User: The target is Cytoplasmic protein, possibly a single domain of it: MDQQQLIDAVNQVMPFGKYAGRRLLELPEPYLVWFHQQGFPKGKLGEQLALIYEVKLNGLEAMLKPLLK

The starting nanobody, numbered sequentially along its chain, is: QLQLVESGGGLVQAGGSMRLSCAASGTVTIFVAGWHRQAPGKQRELVARIFDRETYYDDSVKGRFTISRDNTKNTVYLQMNSLKVEDTAVYYCAALLRPRVSGSRVGPYWGQGTQVTVSS

Predicted complex (target, then binder):
Amino acid sequence: MDQQQLIDAVNQVMPFGKYAGRRLLELPEPYLVWFHQQGFPKGKLGEQLALIYEVKLNGLEAMLKPLLK
Amino acid sequence: QLQLVESGGGLVQAGGSMRLSCAASGTVTIFVAGWHRQAPGKQRELVARIFDRETYYDDSVKGRFTISRDNTKNTVYLQMNSLKVEDTAVYYCAALLRPRVSGSRVGPYWGQGTQVTVSS
Repeated sequence: MDQQQLIDAVNQVMPFGKYAGRRLLELPEPYLVWFHQQGFPKGKLGEQLALIYEVKLNGLEAMLKPLLK
Repeated sequence: QLQLVESGGGLVQAGGSMRLSCAASGTVTIFVAGWHRQAPGKQRELVARIFDRETYYDDSVKGRFTISRDNTKNTVYLQMNSLKVEDTAVYYCAALLRPRVSGSRVGPYWGQGTQVTVSS
């Protein structure tokens, strides 16, 4: 992962589900926990969700908020 | 073992300066790093963050604190100038980084913290 890929993950829009249309960083923590329990999707979206899950659970969301577009 | 190790804390008089260091152990790529602080009875709060060349500072420290990094040493610094008694806190380094090991993922890490005490 490079720096642009991190910016892309922060600004990625959820393409499906209950919170479709929200940026991944803005997804509710319980929803991300649910994905973690069920397994994240394969591919780029799943990797992005896994990163955002770890960031939010470790209390580091504030470091990434300034990257929101 | 992958760790973030803070150093440089201690006691300083108001108006003084201090530099904190945060070194990542092992061979890693650091994507974003920051300093948080927790004063007695308060929540841990972001003080400064660096991502590539972009920096962010809490309003309470702007103009006084400077975050920087040395990629050759995998080390992040917080230069603290014009220190005030209200800067007294435990300072924690945090980063998003990845071990350079096959199959590893980017993940968040916290340091153990270093005490900064500013006396009048």

Reply: Every structure and outcome here is a prediction, with no measured affinity behind it.

User: The first trial changes the binder's CDR3 with p.Ala94Trp. Ala94 rests against target Leu60 and Met63. What happens?

Reply: The calculation disfavors it and finds no reliable pose. Tryptophan is probably too large for that space.

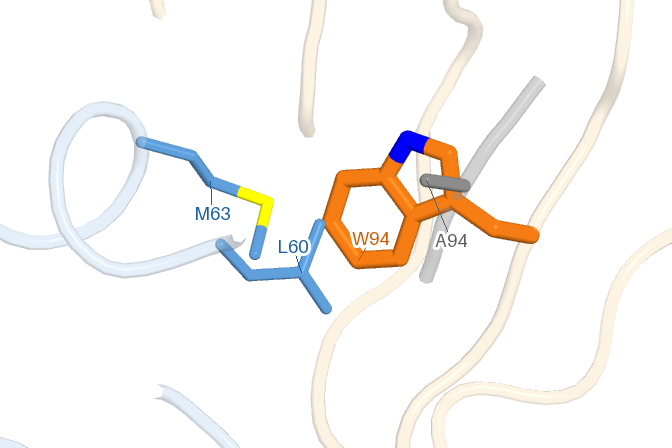
p.Ala94Trp, with the old side chain gray, the new one orange, and target Leu60 and Met63 blue. Dashes in these pictures mark polar contacts in a single prediction; a bond that most other predictions lack is treated as absent in the text.

User: And p.Arg105Thr, at a CDR3 residue with no steady target contact?

Reply: It is disfavored. No dependable pose emerges, and the parent's contacts don't explain why.

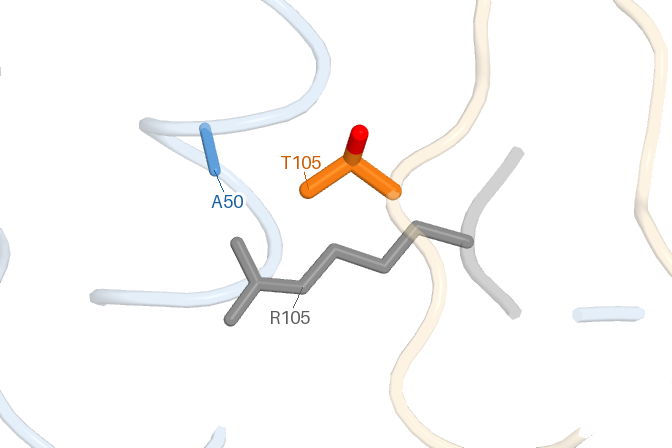
p.Arg105Thr, shown with target Ala50.

User: What about p.Ala33Val, p.Arg49Lys, p.Glu54Ile and p.Leu96His together? Binder Ala33 and Glu54 graze target Met63 and Leu67, respectively. Binder Arg49 hydrogen-bonds to target Met63's backbone and touches Pro66, while binder Leu96 meets target Leu6, Val55 and Leu64.

Reply: The set is disfavored, and its placement is uncertain. Polar histidine may suit that hydrophobic patch poorly, but no change is isolated.

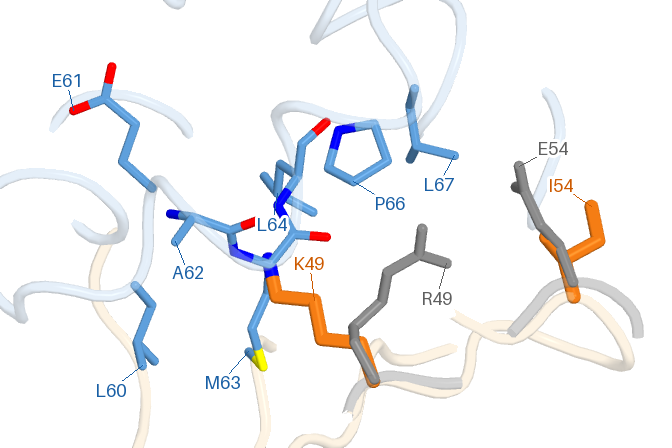
p.Arg49Lys and p.Glu54Ile overlaid on the parent's pose, with target Met63, Pro66 and Leu67.

User: In CDR2, Tyr56 lies against target Pro66. How does p.Tyr56Phe fare?

Reply: It comes out about level, so the parent stays. Phe56 keeps no steady contact, while binder Arg98 gains a hydrogen bond to target Met1's backbone. The hydroxyl seems dispensable.

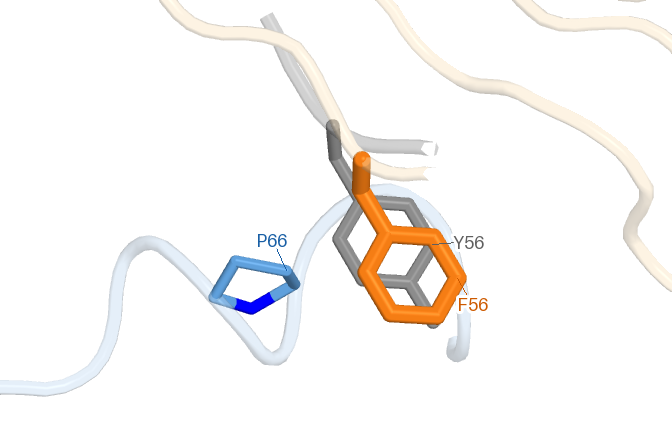
p.Tyr56Phe, shown with target Pro66.

User: Phe51, also in CDR2, contacts target Gln3, Leu6, Ile7 and Leu67. What does p.Phe51Asn do?

Reply: The calculation disfavors it, giving no trustworthy pose. In this parent, a small amide may not make up for the ring's packing.

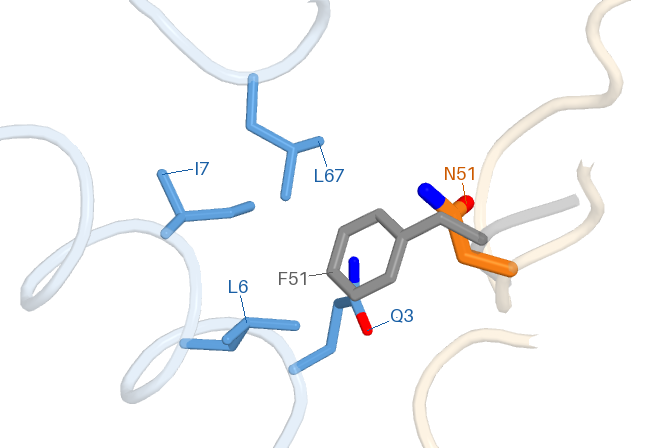
p.Phe51Asn, with target Gln3, Leu6, Ile7 and Leu67.

User: And p.Phe51Glu, facing those same residues?

Reply: Glutamate is disfavored too, with no settled pose. Lost packing may again contribute, though that need not hold for every polar residue or sequence background.

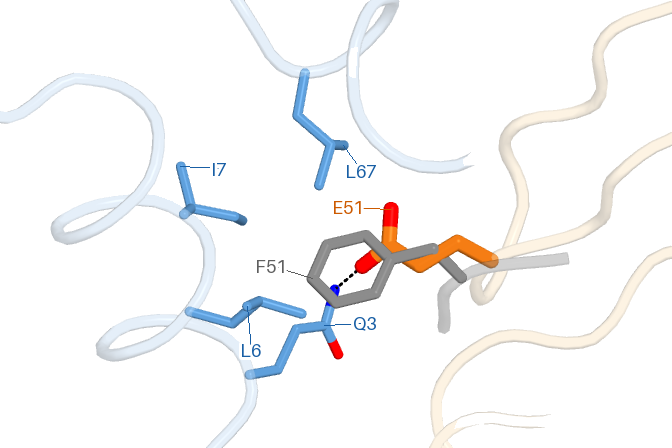
p.Phe51Glu, with target Gln3, Leu6, Ile7 and Leu67.

User: Suppose p.Phe51Leu comes with p.Val32Ala, p.Asp52Ile and p.Ala95Val. Binder Val32 touches target Met63 and Leu64, binder Asp52 meets target Gln3, and binder Ala95 brushes target Leu60 and Met63.

Reply: This combination is disfavored and cannot be placed confidently. Several interface positions change at once, so the cause is unclear.

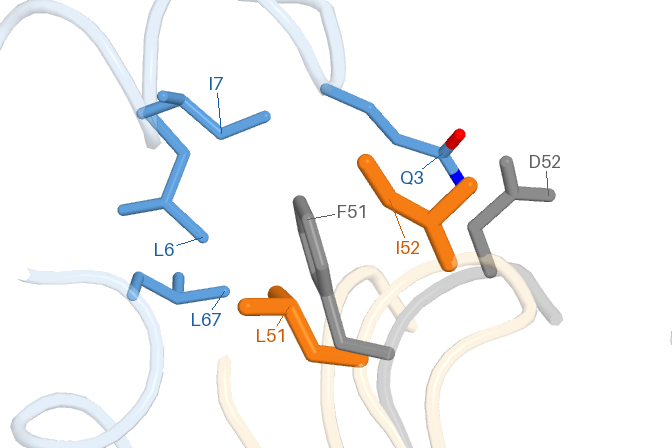
p.Phe51Leu and p.Asp52Ile overlaid on the parent's pose, with target Gln3, Leu6, Ile7 and Leu67.

User: What of p.Ala95Tyr alone, where alanine only skims target Leu60 and Met63?

Reply: Tyrosine is disfavored by the calculation. No reliable pose results; its bulk may disturb the base of CDR3.

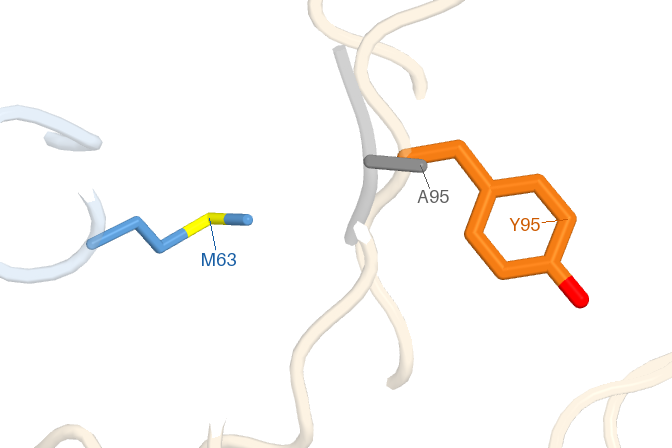
p.Ala95Tyr, shown with target Met63.

User: And p.Val32Trp in CDR1, where valine sits against target Met63 and Leu64?

Reply: That is disfavored, leaving the pose unresolved. The large indole probably crowds a helix surface that valine fits.

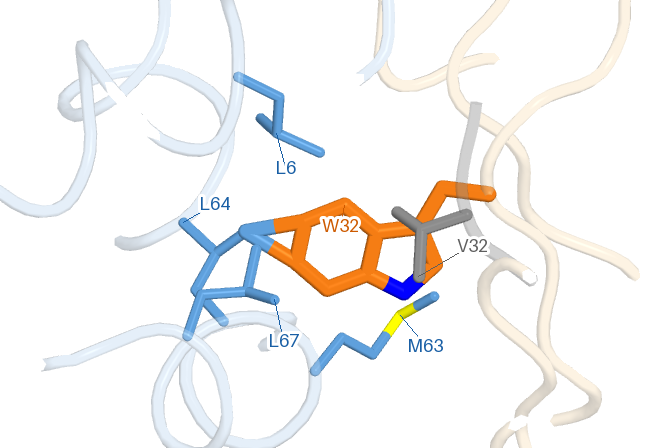
p.Val32Trp, with target Leu6, Met63, Leu64 and Leu67.

User: Next come p.Phe31Leu, p.Arg53Gly, p.Arg105Thr and p.Pro108Phe. Binder Phe31 covers target Met1 and Asp2, neither arginine has a steady contact, and binder Pro108 meets target Glu54, Asn58 and Leu60.

Reply: The calculation has no clear preference, and the parent stays. Binder Phe108 additionally reaches target Leu51, Val55 and Met63, but Leu31 only grazes the target, and Gly53 and Thr105 make no steady contact. Binder Arg98 gains a hydrogen bond to target Met1, binder Arg49 loses its bond to target Met63, and binder Leu96 leaves target Leu64. Gains may offset losses, and the earlier cost of p.Arg105Thr seems masked or dependent on context.

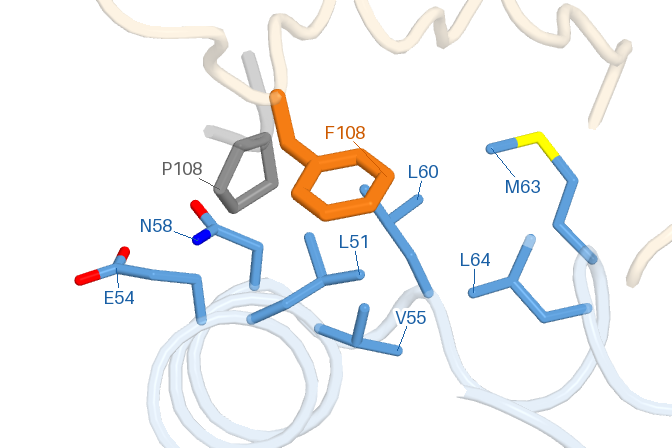
p.Pro108Phe, with target Leu51, Glu54, Val55, Asn58, Leu60 and Met63.

User: How about p.Phe31His, p.Asp52Ser, p.Tyr56Val and p.Ala95Thr? In order, the old residues touch target Met1 and Asp2; Gln3; Pro66; and, faintly, Leu60 and Met63.

Reply: Together they are disfavored, with no dependable pose. Small packing losses may add up, but none can be singled out.

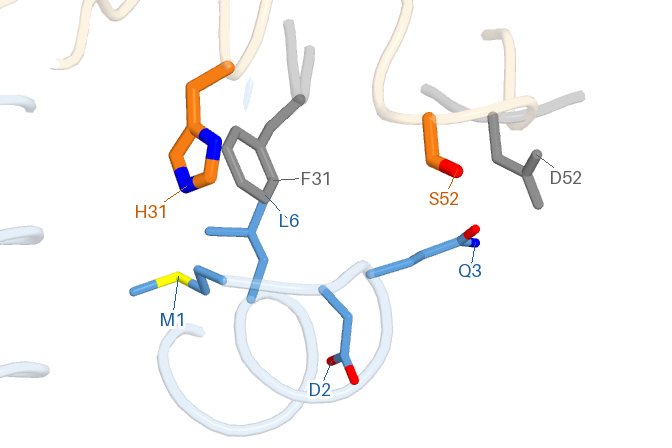
p.Phe31His and p.Asp52Ser, with target Met1, Asp2, Gln3 and Leu6.

User: Gly107 in CDR3 has no steady target contact. What does p.Gly107Arg do?

Reply: It is strongly favored by the calculation and becomes the parent. Binder Arg107 lies against target Glu54 and forms a salt bridge with it. Binder Arg105 now bridges to that glutamate too, while binder Pro108 loses target Leu60. Pairing positive side chains with this acidic helix residue likely explains the gain.

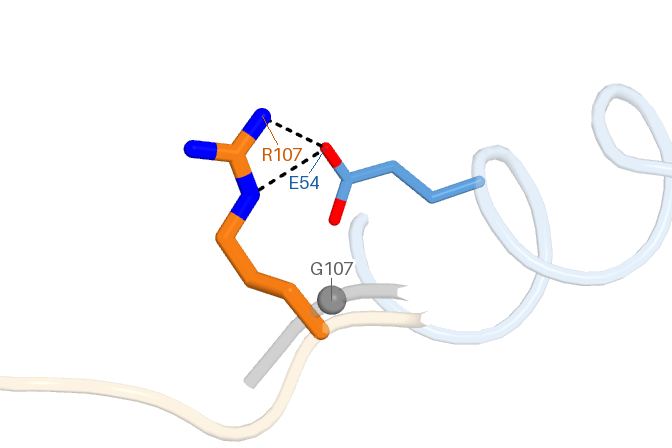
p.Gly107Arg, shown with target Glu54.

User: On that parent, consider p.Gly34Arg, p.Arg49His, p.Leu96Ile and p.Arg98Lys. The glycine grazes target Met63, and binder Arg49 touches target Met63 and Pro66. The leucine meets target Leu6, Val55 and Leu64, and binder Arg98 hydrogen-bonds to target Met1's backbone.

Reply: The calculation strongly disfavors the set. Binder Arg34 hydrogen-bonds to target Ala62's backbone and presses on Met63, while framework His36 and Leu46 lose their contacts there. Binder His49 keeps only target Met63, binder Ile96 trades target Val55 for Met63, and binder Lys98 merely brushes target Met1. New contacts, including some elsewhere, apparently cannot repay the losses, though no single change can be blamed.

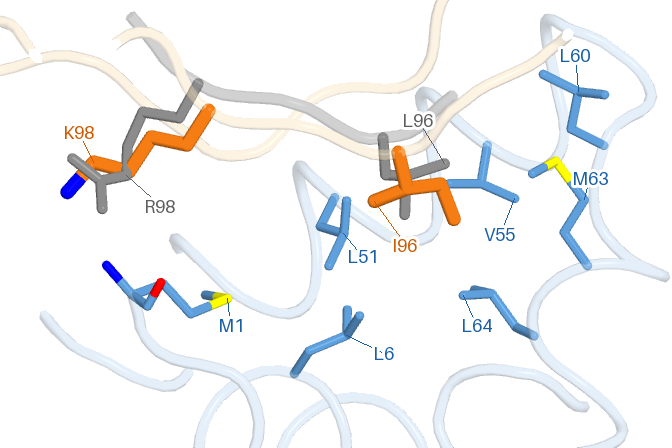
p.Leu96Ile and p.Arg98Lys, with target Met1, Leu6, Val55, Met63 and Leu64.

User: What about p.Phe31Gly, p.Ala33Glu, p.Arg49Gly and p.Arg98Lys? The arginines start with those same contacts, the phenylalanine covers target Met1 and Asp2, and the alanine skims target Met63.

Reply: This variant is heavily disfavored. Binder Gly31 and Glu33 hardly reach the target, and Gly49 and Lys98 hold no steady contact. Binder Phe51 and Leu96 both lose target Leu6, although Leu96 picks up target Leu60. The glycines plausibly remove packing and loosen the loops, but their share is unknown.

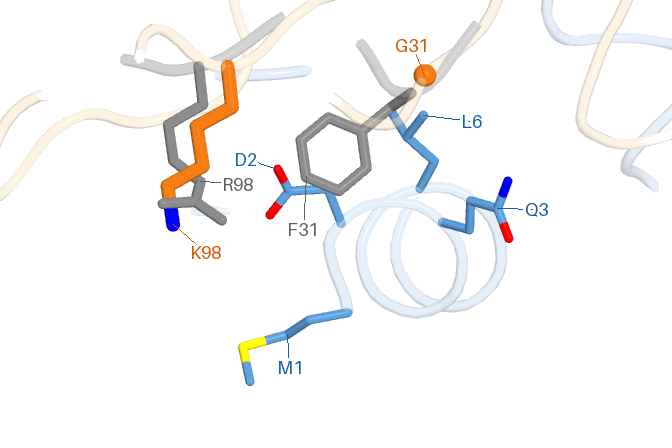
p.Phe31Gly and p.Arg98Lys, with target Met1, Asp2, Gln3 and Leu6.

User: Binder Pro108 now rests on target Glu54 and Asn58. How does p.Pro108Asn fare?

Reply: It is disfavored by a wide margin. The asparagine touches target Asn58 and Leu60 but not Glu54. Binder Phe31 gains target Leu6, yet binder Arg49, Ala94 and Leu96 lose target Pro66, Leu60 and Val55, respectively. Since phenylalanine is tolerated in an earlier combination, nonpolar character may matter more here than proline's rigidity.

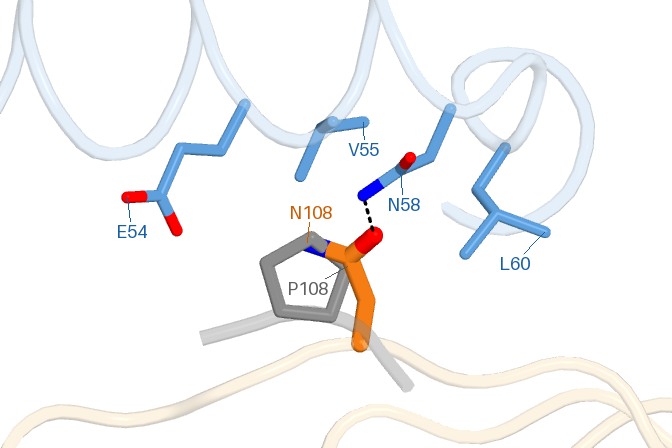
p.Pro108Asn, with target Glu54, Val55, Asn58 and Leu60.

User: And p.Tyr56Asp? In this parent, Tyr56 has no steady target contact.

Reply: The calculation favors it, so it joins Arg107 in the parent. Binder Asp56 settles against target Pro66. The shorter side chain may fit this edge better; no salt bridge appears to explain it.

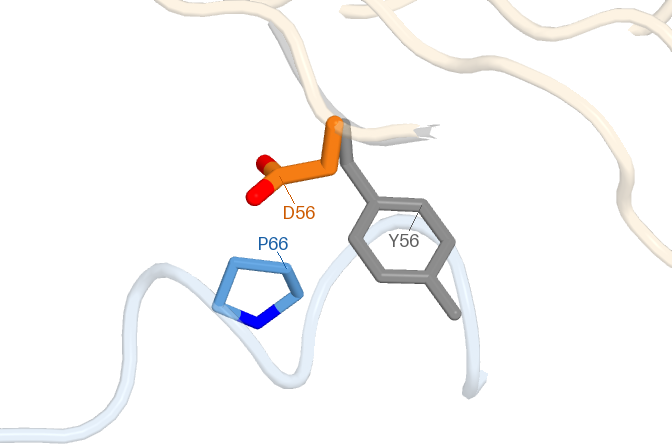
p.Tyr56Asp, shown with target Pro66.

User: What happens with p.Phe51Asp, p.Leu97Ile, p.Arg100Asn and p.Ser102Pro? Binder Phe51 still contacts target Gln3, Leu6, Ile7 and Leu67, while the others, all in CDR3, have no steady contacts.

Reply: The set is favored and carried forward. Binder Asp51 only grazes target Gln3 and Leu67, the new CDR3 residues make no steady contact, and binder Phe31 gains target Leu6. These contacts don't readily explain the result. Loop shape or charge may contribute, but no change earns individual credit, and the Phe51 ring appears dispensable in this background.

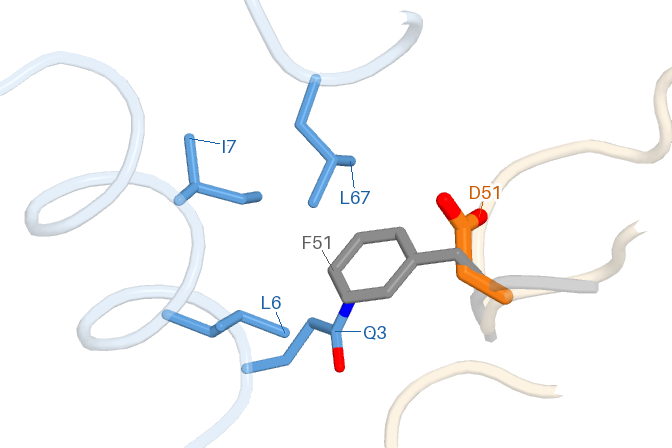
p.Phe51Asp, with target Gln3, Leu6, Ile7 and Leu67.

User: Which design is best overall?

Reply: The one carrying p.Phe51Asp, p.Tyr56Asp, p.Leu97Ile, p.Arg100Asn, p.Ser102Pro and p.Gly107Arg. It is strongly favored over the start, with a confidently predicted interface.

Its sequence is: QLQLVESGGGLVQAGGSMRLSCAASGTVTIFVAGWHRQAPGKQRELVARIDDRETDYDDSVKGRFTISRDNTKNTVYLQMNSLKVEDTAVYYCAALIRPNVPGSRVRPYWGQGTQVTVSS

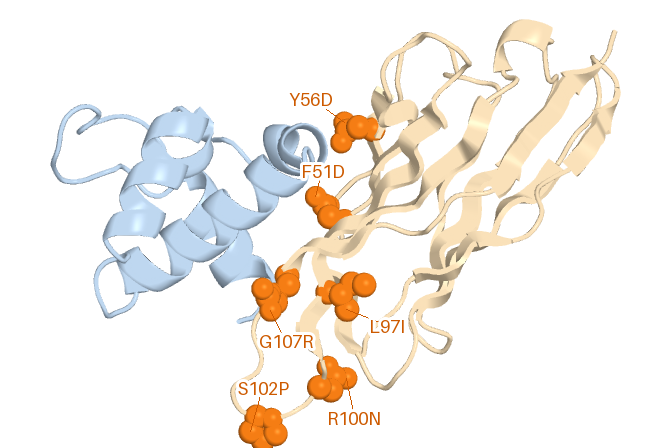
The final complex, with the target pale blue, the binder pale orange and side chains differing from the start as orange spheres.

User: What does this target want from a binder?

Reply: The predictions favor a compact nonpolar center, with binder Val32, Ala94 and Leu96 against target Leu6, Val55, Leu60, Met63 and Leu64. Framework His36, Leu46 and Trp110 extend that surface, and binder Phe31 covers the target's N-terminus. Binder Arg49, Arg98 and Trp110 hydrogen-bond to the target backbone at Met63, Met1 and Asn58, respectively.

The clearest predicted gain comes from arginine at binder position 107, opposite target Glu54. Aspartate is also favored at binder position 56, and a nonpolar residue seems preferred at 108.

The predictions argue against bulky aromatics at binder positions 32, 94 and 95, asparagine at 108, and combinations replacing Arg49 along with Leu96 or Arg98. Position 51 is less settled: asparagine or glutamate alone is disfavored in the starting design, yet aspartate is accepted alongside other changes.